# A nanobody interface on an ERCC4 domain-containing protein

The surface that the nanobody covers on its target, an ERCC4 domain-containing protein, consists of a short strand, neighboring helices and loops bearing acidic side chains. All structures and binding outcomes described here are computational estimates, and none has been measured.

Target sequence: MITVDTREKLPWSVYWPDNTYVVATLSTGDYSNGNILIERKSITDLCNSLGKGKKRFYREIERGFDFLIIEGCKADITTHLKYVNSRMTSQYIMHCLKEIYEDYGIQIIFADDRENAAEIALHILIDYNISPNCL

Starting nanobody sequence: QVQLVESGGGLVQAGGSLRLSCAASGFTDRWILVYWYRQAPGKEREWVAAIWFGGDSTRYADSVKGRFTISRDNAKNTVYLQMNSLKPEDTAVYYCNVLARETTYILEPYWGQGTQVTVSA

The predicted pose of the binder on its target:
Amino acid sequence: MITVDTREKLPWSVYWPDNTYVVATLSTGDYSNGNILIERKSITDLCNSLGKGKKRFYREIERGFDFLIIEGCKADITTHLKYVNSRMTSQYIMHCLKEIYEDYGIQIIFADDRENAAEIALHILIDYNISPNCL
Amino acid sequence: QVQLVESGGGLVQAGGSLRLSCAASGFTDRWILVYWYRQAPGKEREWVAAIWFGGDSTRYADSVKGRFTISRDNAKNTVYLQMNSLKPEDTAVYYCNVLARETTYILEPYWGQGTQVTVSA
Repeated sequence: MITVDTREKLPWSVYWPDNTYVVATLSTGDYSNGNILIERKSITDLCNSLGKGKKRFYREIERGFDFLIIEGCKADITTHLKYVNSRMTSQYIMHCLKEIYEDYGIQIIFADDRENAAEIALHILIDYNISPNCL
Repeated sequence: QVQLVESGGGLVQAGGSLRLSCAASGFTDRWILVYWYRQAPGKEREWVAAIWFGGDSTRYADSVKGRFTISRDNAKNTVYLQMNSLKPEDTAVYYCNVLARETTYILEPYWGQGTQVTVSA
């Protein structure tokens, strides 16, 4: 049974069978099966979380989650940063993601789009044999 | 460089069978998760089947359960989709999507170019 956090406005559960999830408050992360905890980020959310929101995001990282699933591809970072005229570079974002993986053991997934992110998350959360260390 | 080559599509009569292959190269580690999607003209893409390499777990869309079987051959880095009892509504371009690690820290999906399956009545 997957737990979908109550604060998710556009939850991946719209792509899932009705019997696969419940909605409840999670202390951290966006989706859980009781063993694995997933954090969802759009490209916009990722860039904000590594910019102005960095202090808050790293507190969240220190509480622990297993997967960071990003609803986009690496190229979308560059496109987004240009669109909002940010001083951040895609190289800075990717460097931070490398540090997050290396220092905290968080698996980083670029899922291309929201529907594919939902499918990846469903497979991770349904199969208890999937662990960050198996990746 | 990661490369995906789908093959095995073609024209088949209803009730017939095809086996699709998705062969991958250039991964630095094992495959993690492989999907088959399909897309018919003018329709949204539809997830069909998946296999998780860590646990050898498989999943199927309701529309294909009991007719399609996904499997793997680790020695050849190939995933198969055996499609039996084919129906005209199975007509679509079938895509292999592989979630895998190209760099040491990022998992991302890789798509093939697709293979056409046409099922005649």

Numbering is sequential along each chain and follows no antibody scheme. Residues belong to the binder unless assigned to the target. Initially, CDR3 pairs with the target strand at Ile108 and Phe110, while CDR1, CDR2 and framework residues cover the target helix around His123. Each mutant is made from and compared with the incumbent, the best design so far.

## The helix around target His123

In this binder, Arg30Lys with Leu33Tyr reduces predicted binding. In CDR1, Lys30 loses the hydrogen bond that arginine makes to the backbone of target Cys134, and position 33 shifts from target His123 to Ile124 and Ile130. Ser57 also loses its bond to target Asp127. Either lysine's shorter reach or tyrosine's bulk could be responsible, and neither mutation is kept.

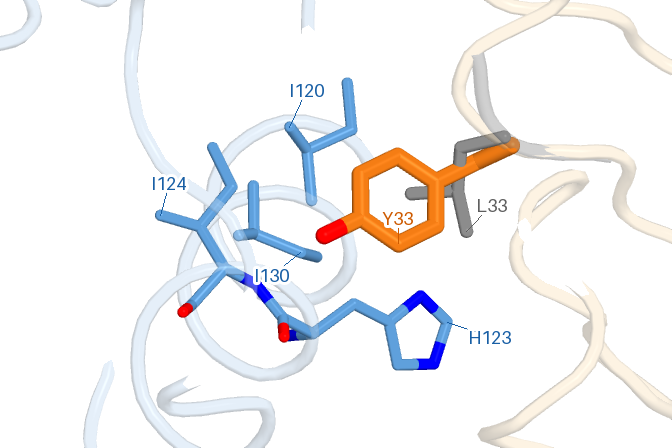
Leu33Tyr is shown with the old side chain in gray, the new in orange, and target Ile120, His123, Ile124 and Ile130 in blue. Throughout, dashed lines are the polar contacts of just the one model drawn; the text follows the consensus of the predictions, so the two can differ.

For Ser57Thr with Arg59His in CDR2, the computed verdict is favorable. Thr57 retains the hydrogen bond to target Asp127 and adds packing against it, while His59 lies against target His123 and Ile126, where arginine meets Leu122 and His123. An extra methyl group and a compact ring may fit this end of the helix more closely. Both mutations enter the incumbent, although Arg30 loses its bond to the target backbone.

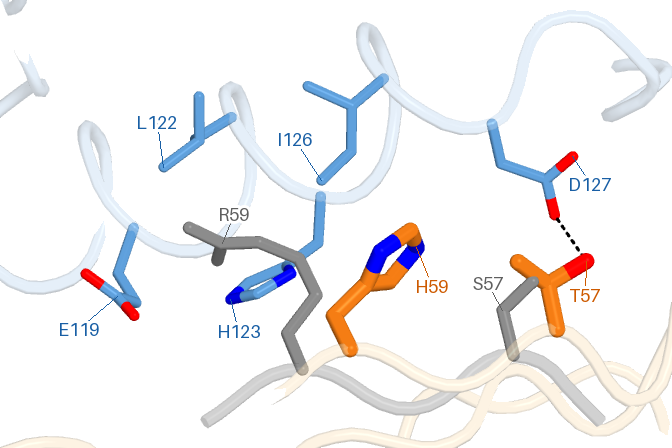
Arg59His and Ser57Thr are shown beside target Leu122, His123, Ile126 and Asp127.

## The target strand and its surroundings

Following Leu99Phe and Leu107Ile in CDR3, the modelled complex is about equally stable. Phe99 still rests on target Ile109 and Ile120, and Ile107 preserves the pairing with target Ile108 and Phe110. That pairing uses backbone atoms, which plausibly explains why a similar side chain serves as well. The incumbent stands.

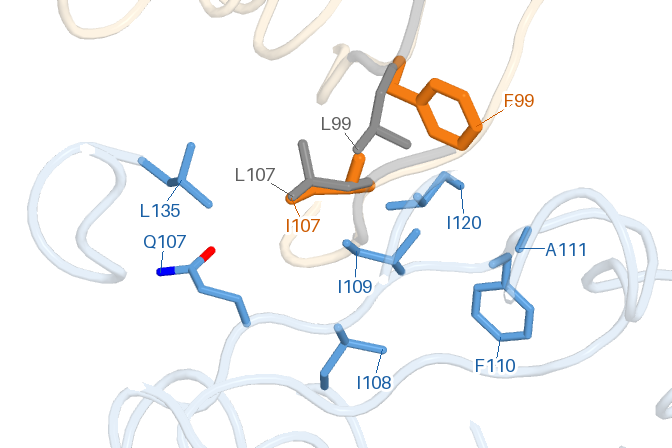
Leu107Ile and Leu99Phe are shown with target Ile108, Ile109, Phe110 and Ile120.

The mutant carrying Trp52Val and Pro109Asn is predicted to be an improved binder. Pro109 only packs against target Ala111 and Asp112, whereas asparagine, with the backbone NH that proline lacks and a side-chain amide, hydrogen-bonds to the backbone of target Phe110 and to target Asn116. In CDR2, the smaller Val52 keeps target Ile130 and exchanges Ile124 and Leu135 for Asp127, while Tyr35 and His59 gain hydrogen bonds nearby. Extended strand pairing is a plausible cause, though the mutations are not tested separately. Both are carried forward.

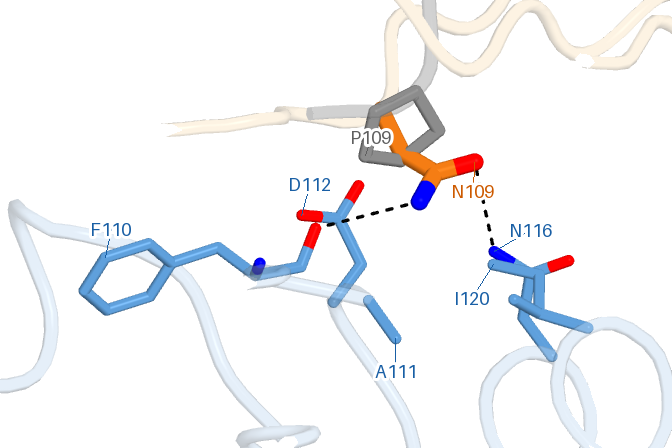
Pro109Asn is shown with target Phe110, Ala111, Asp112 and Asn116.

In this background, Ile106Leu with Asn109Glu sharply reduces predicted binding, and the pair is discarded. The binder cannot be placed reliably, so the new contacts are unknown. In the incumbent, Ile106 sits against target Met94, Ile108 and Phe110, a hydrophobic setting that leucine should also suit. Glutamate, however, removes a hydrogen-bond donor and may be repelled by target Asp112.

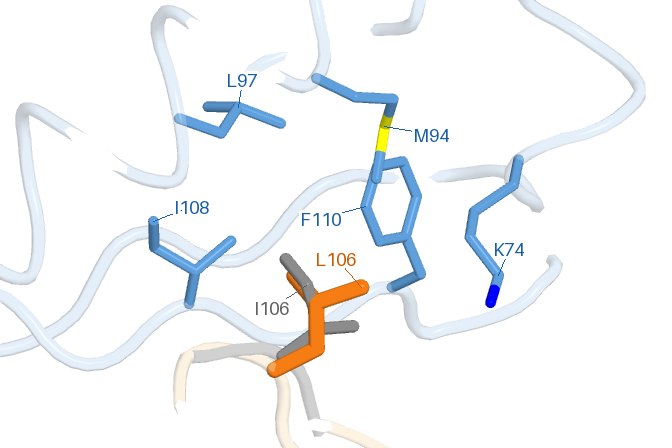
Ile106Leu is shown among target Lys74, Met94, Ile108 and Phe110.

For Tyr105Phe with Ile106Leu, the predicted effect on binding is neutral. Phe105 keeps the ring's contacts with target Met94, Leu97, Lys98 and Tyr101, adding packing and a backbone bond with target Ile108, so the hydroxyl appears dispensable. Leu106 trades target Met94 for Lys74, and its tolerance here points to Asn109Glu as the likelier cause of the preceding loss. The incumbent is unchanged.

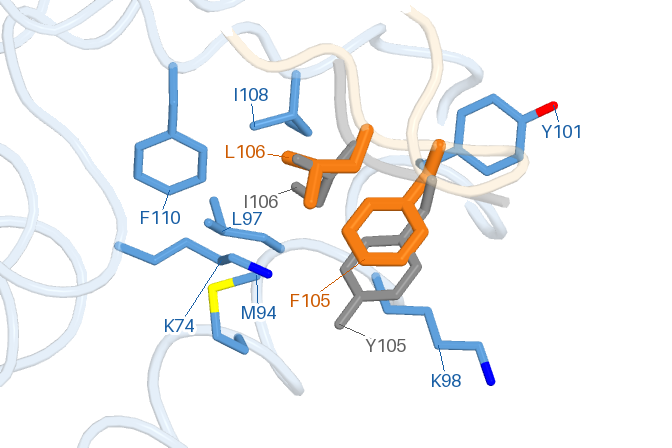
Tyr105Phe and Ile106Leu are shown with target Lys74, Met94, Leu97, Tyr101 and Ile108.

Following Tyr105His, Ile106Leu and Leu107Tyr, the complex is predicted to be far less stable. No dependable binding geometry emerges. Histidine may be too polar for the patch around target Leu97, or tyrosine too bulky where Leu107 lies on target Ile109. None of these mutations is retained.

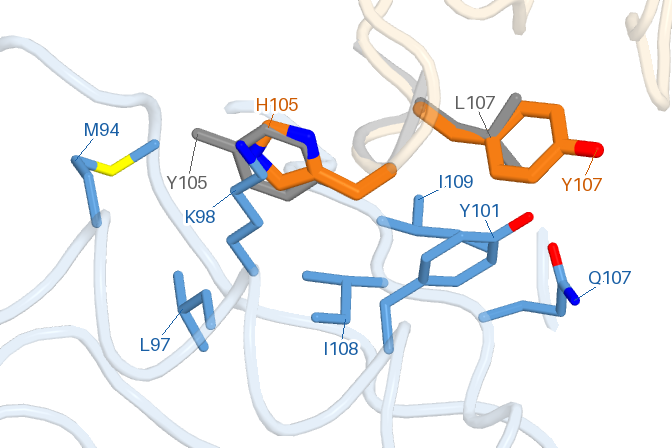
Leu107Tyr and Tyr105His are shown near target Met94, Leu97, Tyr101, Gln107 and Ile109.

The mutant combining Thr104Pro, Tyr105Phe and Ile106Leu is computed to be an improved binder and becomes the incumbent. Since the latter two mutations are neutral as a pair, the gain can be traced to Thr104Pro in this setting. The contacts do not explain it: proline, like threonine, only grazes target Tyr101, and positions 105 and 106 keep their partners. Proline may instead stiffen CDR3 in its bound shape.

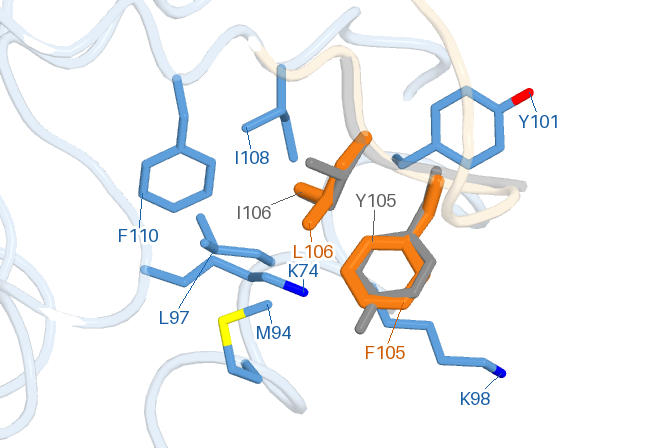
Tyr105Phe and Ile106Leu are shown against target Met94, Leu97, Lys98, Tyr101 and Phe110.

## The helical faces flanking the strand

In this binder, Leu33Ile with Tyr35Leu leaves predicted binding essentially unaltered. Position 33 moves from target Ile120 to Ile130. Leu35 only brushes the helix, giving up tyrosine's hydrogen bonds to target His123 and the backbone of target Glu119 and Ile120. New contacts from Tyr37, Ala50 and Asn97 may compensate. The incumbent is kept.

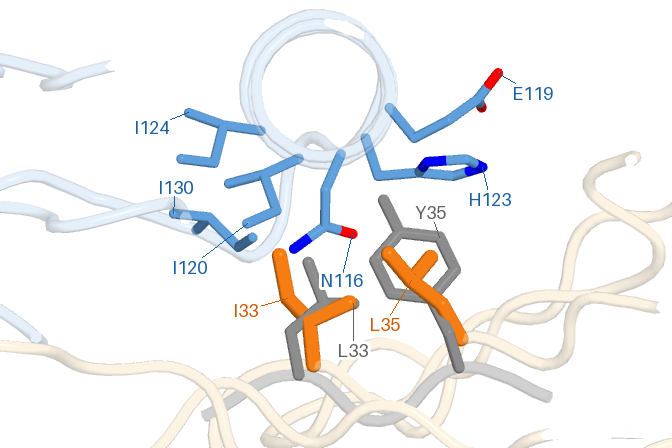
Tyr35Leu and Leu33Ile are shown with target Glu119, Ile120, His123 and Ile130.

For Leu33Ile, Val52Thr and His59Ile together, the computed verdict is strongly unfavorable. Ile33 again moves to target Ile130, and Thr52 keeps that residue but leaves target Asp127. Ile59 retains only target His123, losing the packing on Ile126 and Asp127 and the hydrogen bond to the latter, which its side chain cannot form. A weaker hold around this aspartate may explain the loss, and the mutant is set aside.

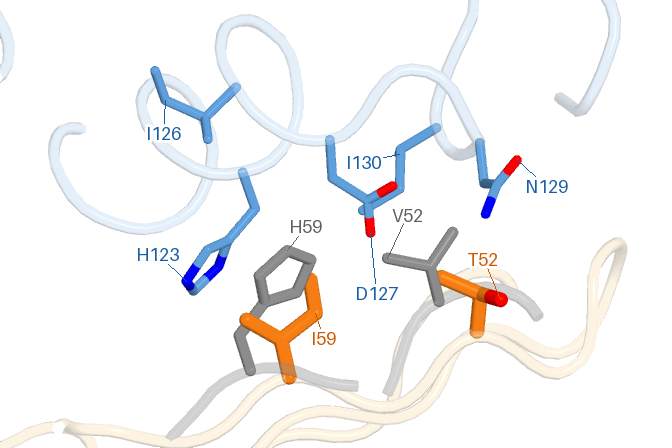
His59Ile and Val52Thr are shown beside target His123, Ile126, Asp127 and Ile130.

Following Leu33Trp, Val52Arg and Phe105Trp, the modelled complex is much less stable. Trp105 keeps phenylalanine's partners and adds contacts to the strand. Arg52, however, finds no lasting partner, Trp33 moves from target Ile120 to His123, and Tyr35 loses its bonds to the target backbone. Crowding at positions 33 and 52 therefore seems the likelier cause. The incumbent stands.

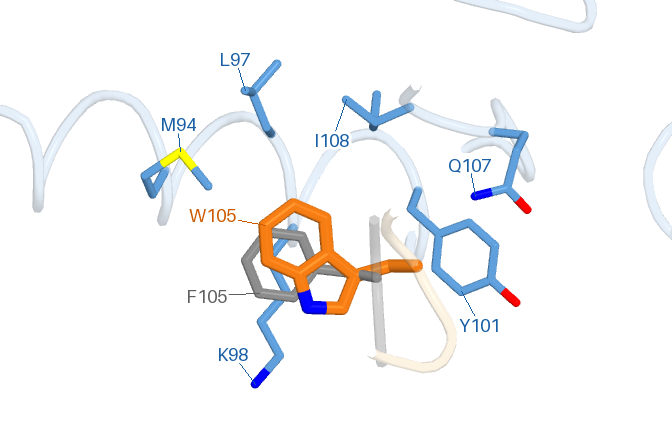
Phe105Trp is shown with target Met94, Leu97, Lys98, Tyr101, Gln107 and Ile108.

The mutant carrying Tyr35Asn and Phe105Arg is predicted to be a severely impaired binder and is dropped. Its placement is too uncertain for contacts to be read. Arginine would bring charge to a largely hydrophobic patch beside target Lys98, while asparagine may be too short to replace Tyr35 on the helix.

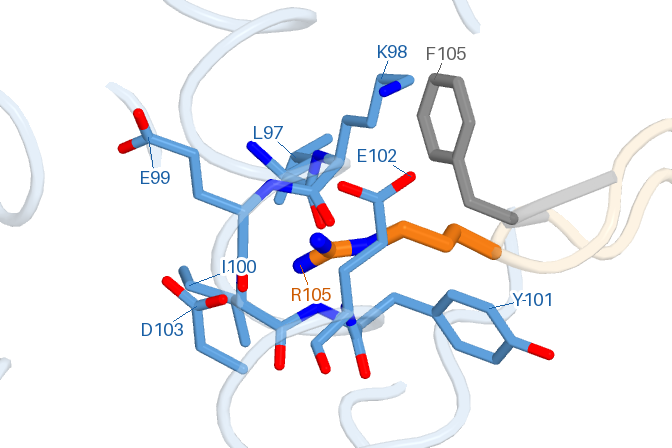
Phe105Arg, laid onto the earlier design's pose, is shown near target Leu97, Lys98, Tyr101 and Glu102.

In this binder, Arg30Glu, Val34Gly and Val52Thr greatly reduce predicted binding. Glu30 skims target Cys134, where arginine has no stable contact, and Thr52 loosens from target Asp127 and Ile130. Position 34 has no steady target contact before or after, yet Tyr35 and Trp47 lose hydrogen bonds to the helix, so glycine may weaken the scaffold supporting them. These mutations are not kept.

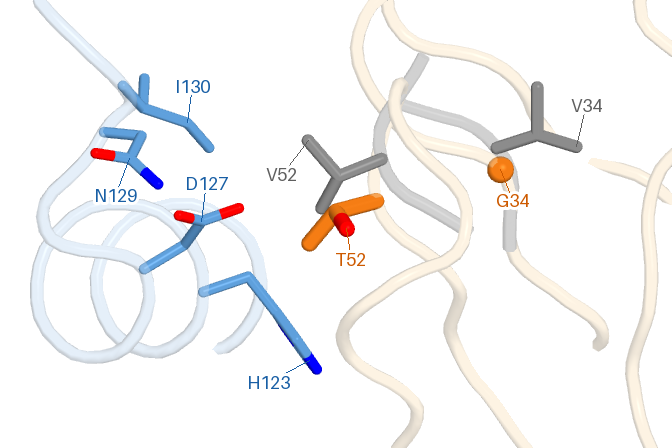
Val52Thr and Val34Gly are shown with target His123, Asp127, Asn129 and Ile130.

For Tyr35Leu with Val52Thr, the computed verdict is neutral, leaving the incumbent in place. Leu35 again loses tyrosine's hydrogen bonds as Tyr37 and Ala50 gain packing. Thr52 here keeps valine's contacts and hydrogen-bonds to target Asp127. Threonine can thus be tolerated, which suggests that its companion mutations contribute to the earlier losses.

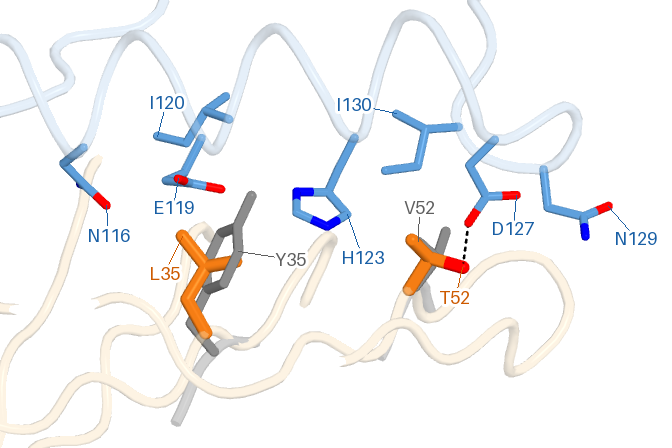
Tyr35Leu and Val52Thr are shown along target Glu119, Ile120, His123, Asp127 and Ile130.

Following Asn97Gln, Phe105Asp and Leu106Phe in CDR3, the predicted complex is far less stable. Asp105 forms a salt bridge with target Lys98 but abandons target Met94, Leu97 and Tyr101 and approaches the like charge of target Glu102. Phe106 spreads onto part of the vacated patch, Gln97 remains peripheral, and Tyr37, Arg45 and Trp47 lose contacts. Replacing the ring at 105 with a charge is a plausible cause, though not an isolated one. The mutant is discarded.

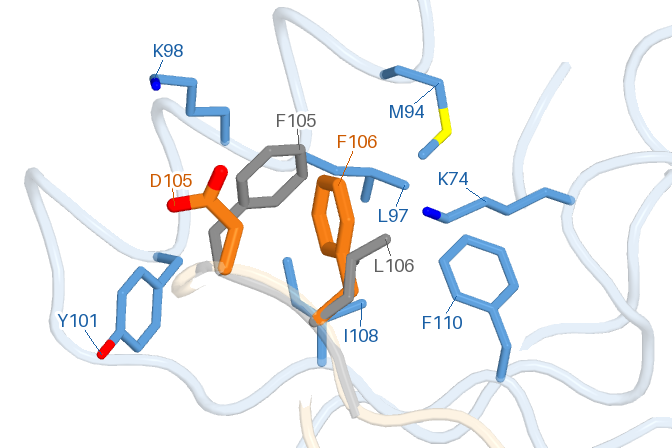
Leu106Phe and Phe105Asp are shown among target Lys74, Met94, Leu97, Lys98, Tyr101 and Phe110.

## The interface as a whole

The best design carries Trp52Val, Ser57Thr, Arg59His, Thr104Pro, Tyr105Phe, Ile106Leu and Pro109Asn, and is predicted with a confidently modelled interface to bind far better than the starting nanobody.

Final sequence: QVQLVESGGGLVQAGGSLRLSCAASGFTDRWILVYWYRQAPGKEREWVAAIVFGGDTTHYADSVKGRFTISRDNAKNTVYLQMNSLKPEDTAVYYCNVLARETPFLLENYWGQGTQVTVSA

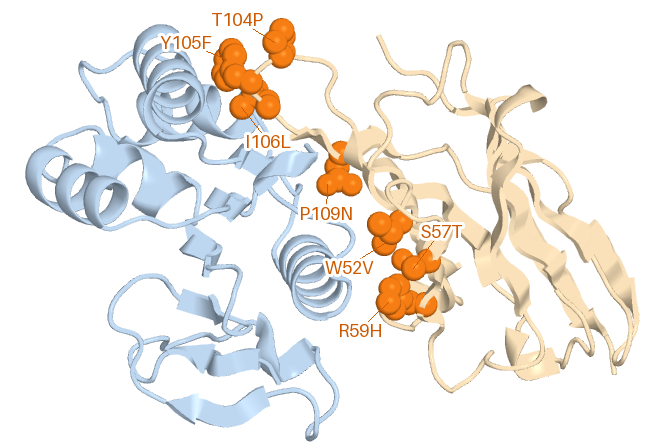
The final complex is shown with the target in pale blue, the binder in pale orange, and side chains that differ from the start as orange spheres.

The predictions favor a CDR3 that pairs with the target strand through the backbone at 107 and 109, with leucine or isoleucine at 107, asparagine at 109 and proline at 104. They favor phenylalanine or tyrosine at 105, against target Met94, Leu97, Lys98 and Tyr101, and an aliphatic side chain at 106. Around target Asp127, they prefer a compact residue at 52 and hydrogen-bonding threonine and histidine at 57 and 59. Tyr35 contacts the helix extensively, although leucine is tolerated there. The salt bridges from Arg45 and Glu108 persist in the final model but are not probed by mutation.

The changes to avoid, with the caution that each appears only in combination, are charged or polar replacements for the ring at 105, glutamate at 109, bulky aromatics at 33 or 107, arginine at 52, isoleucine at 59 and glycine at 34.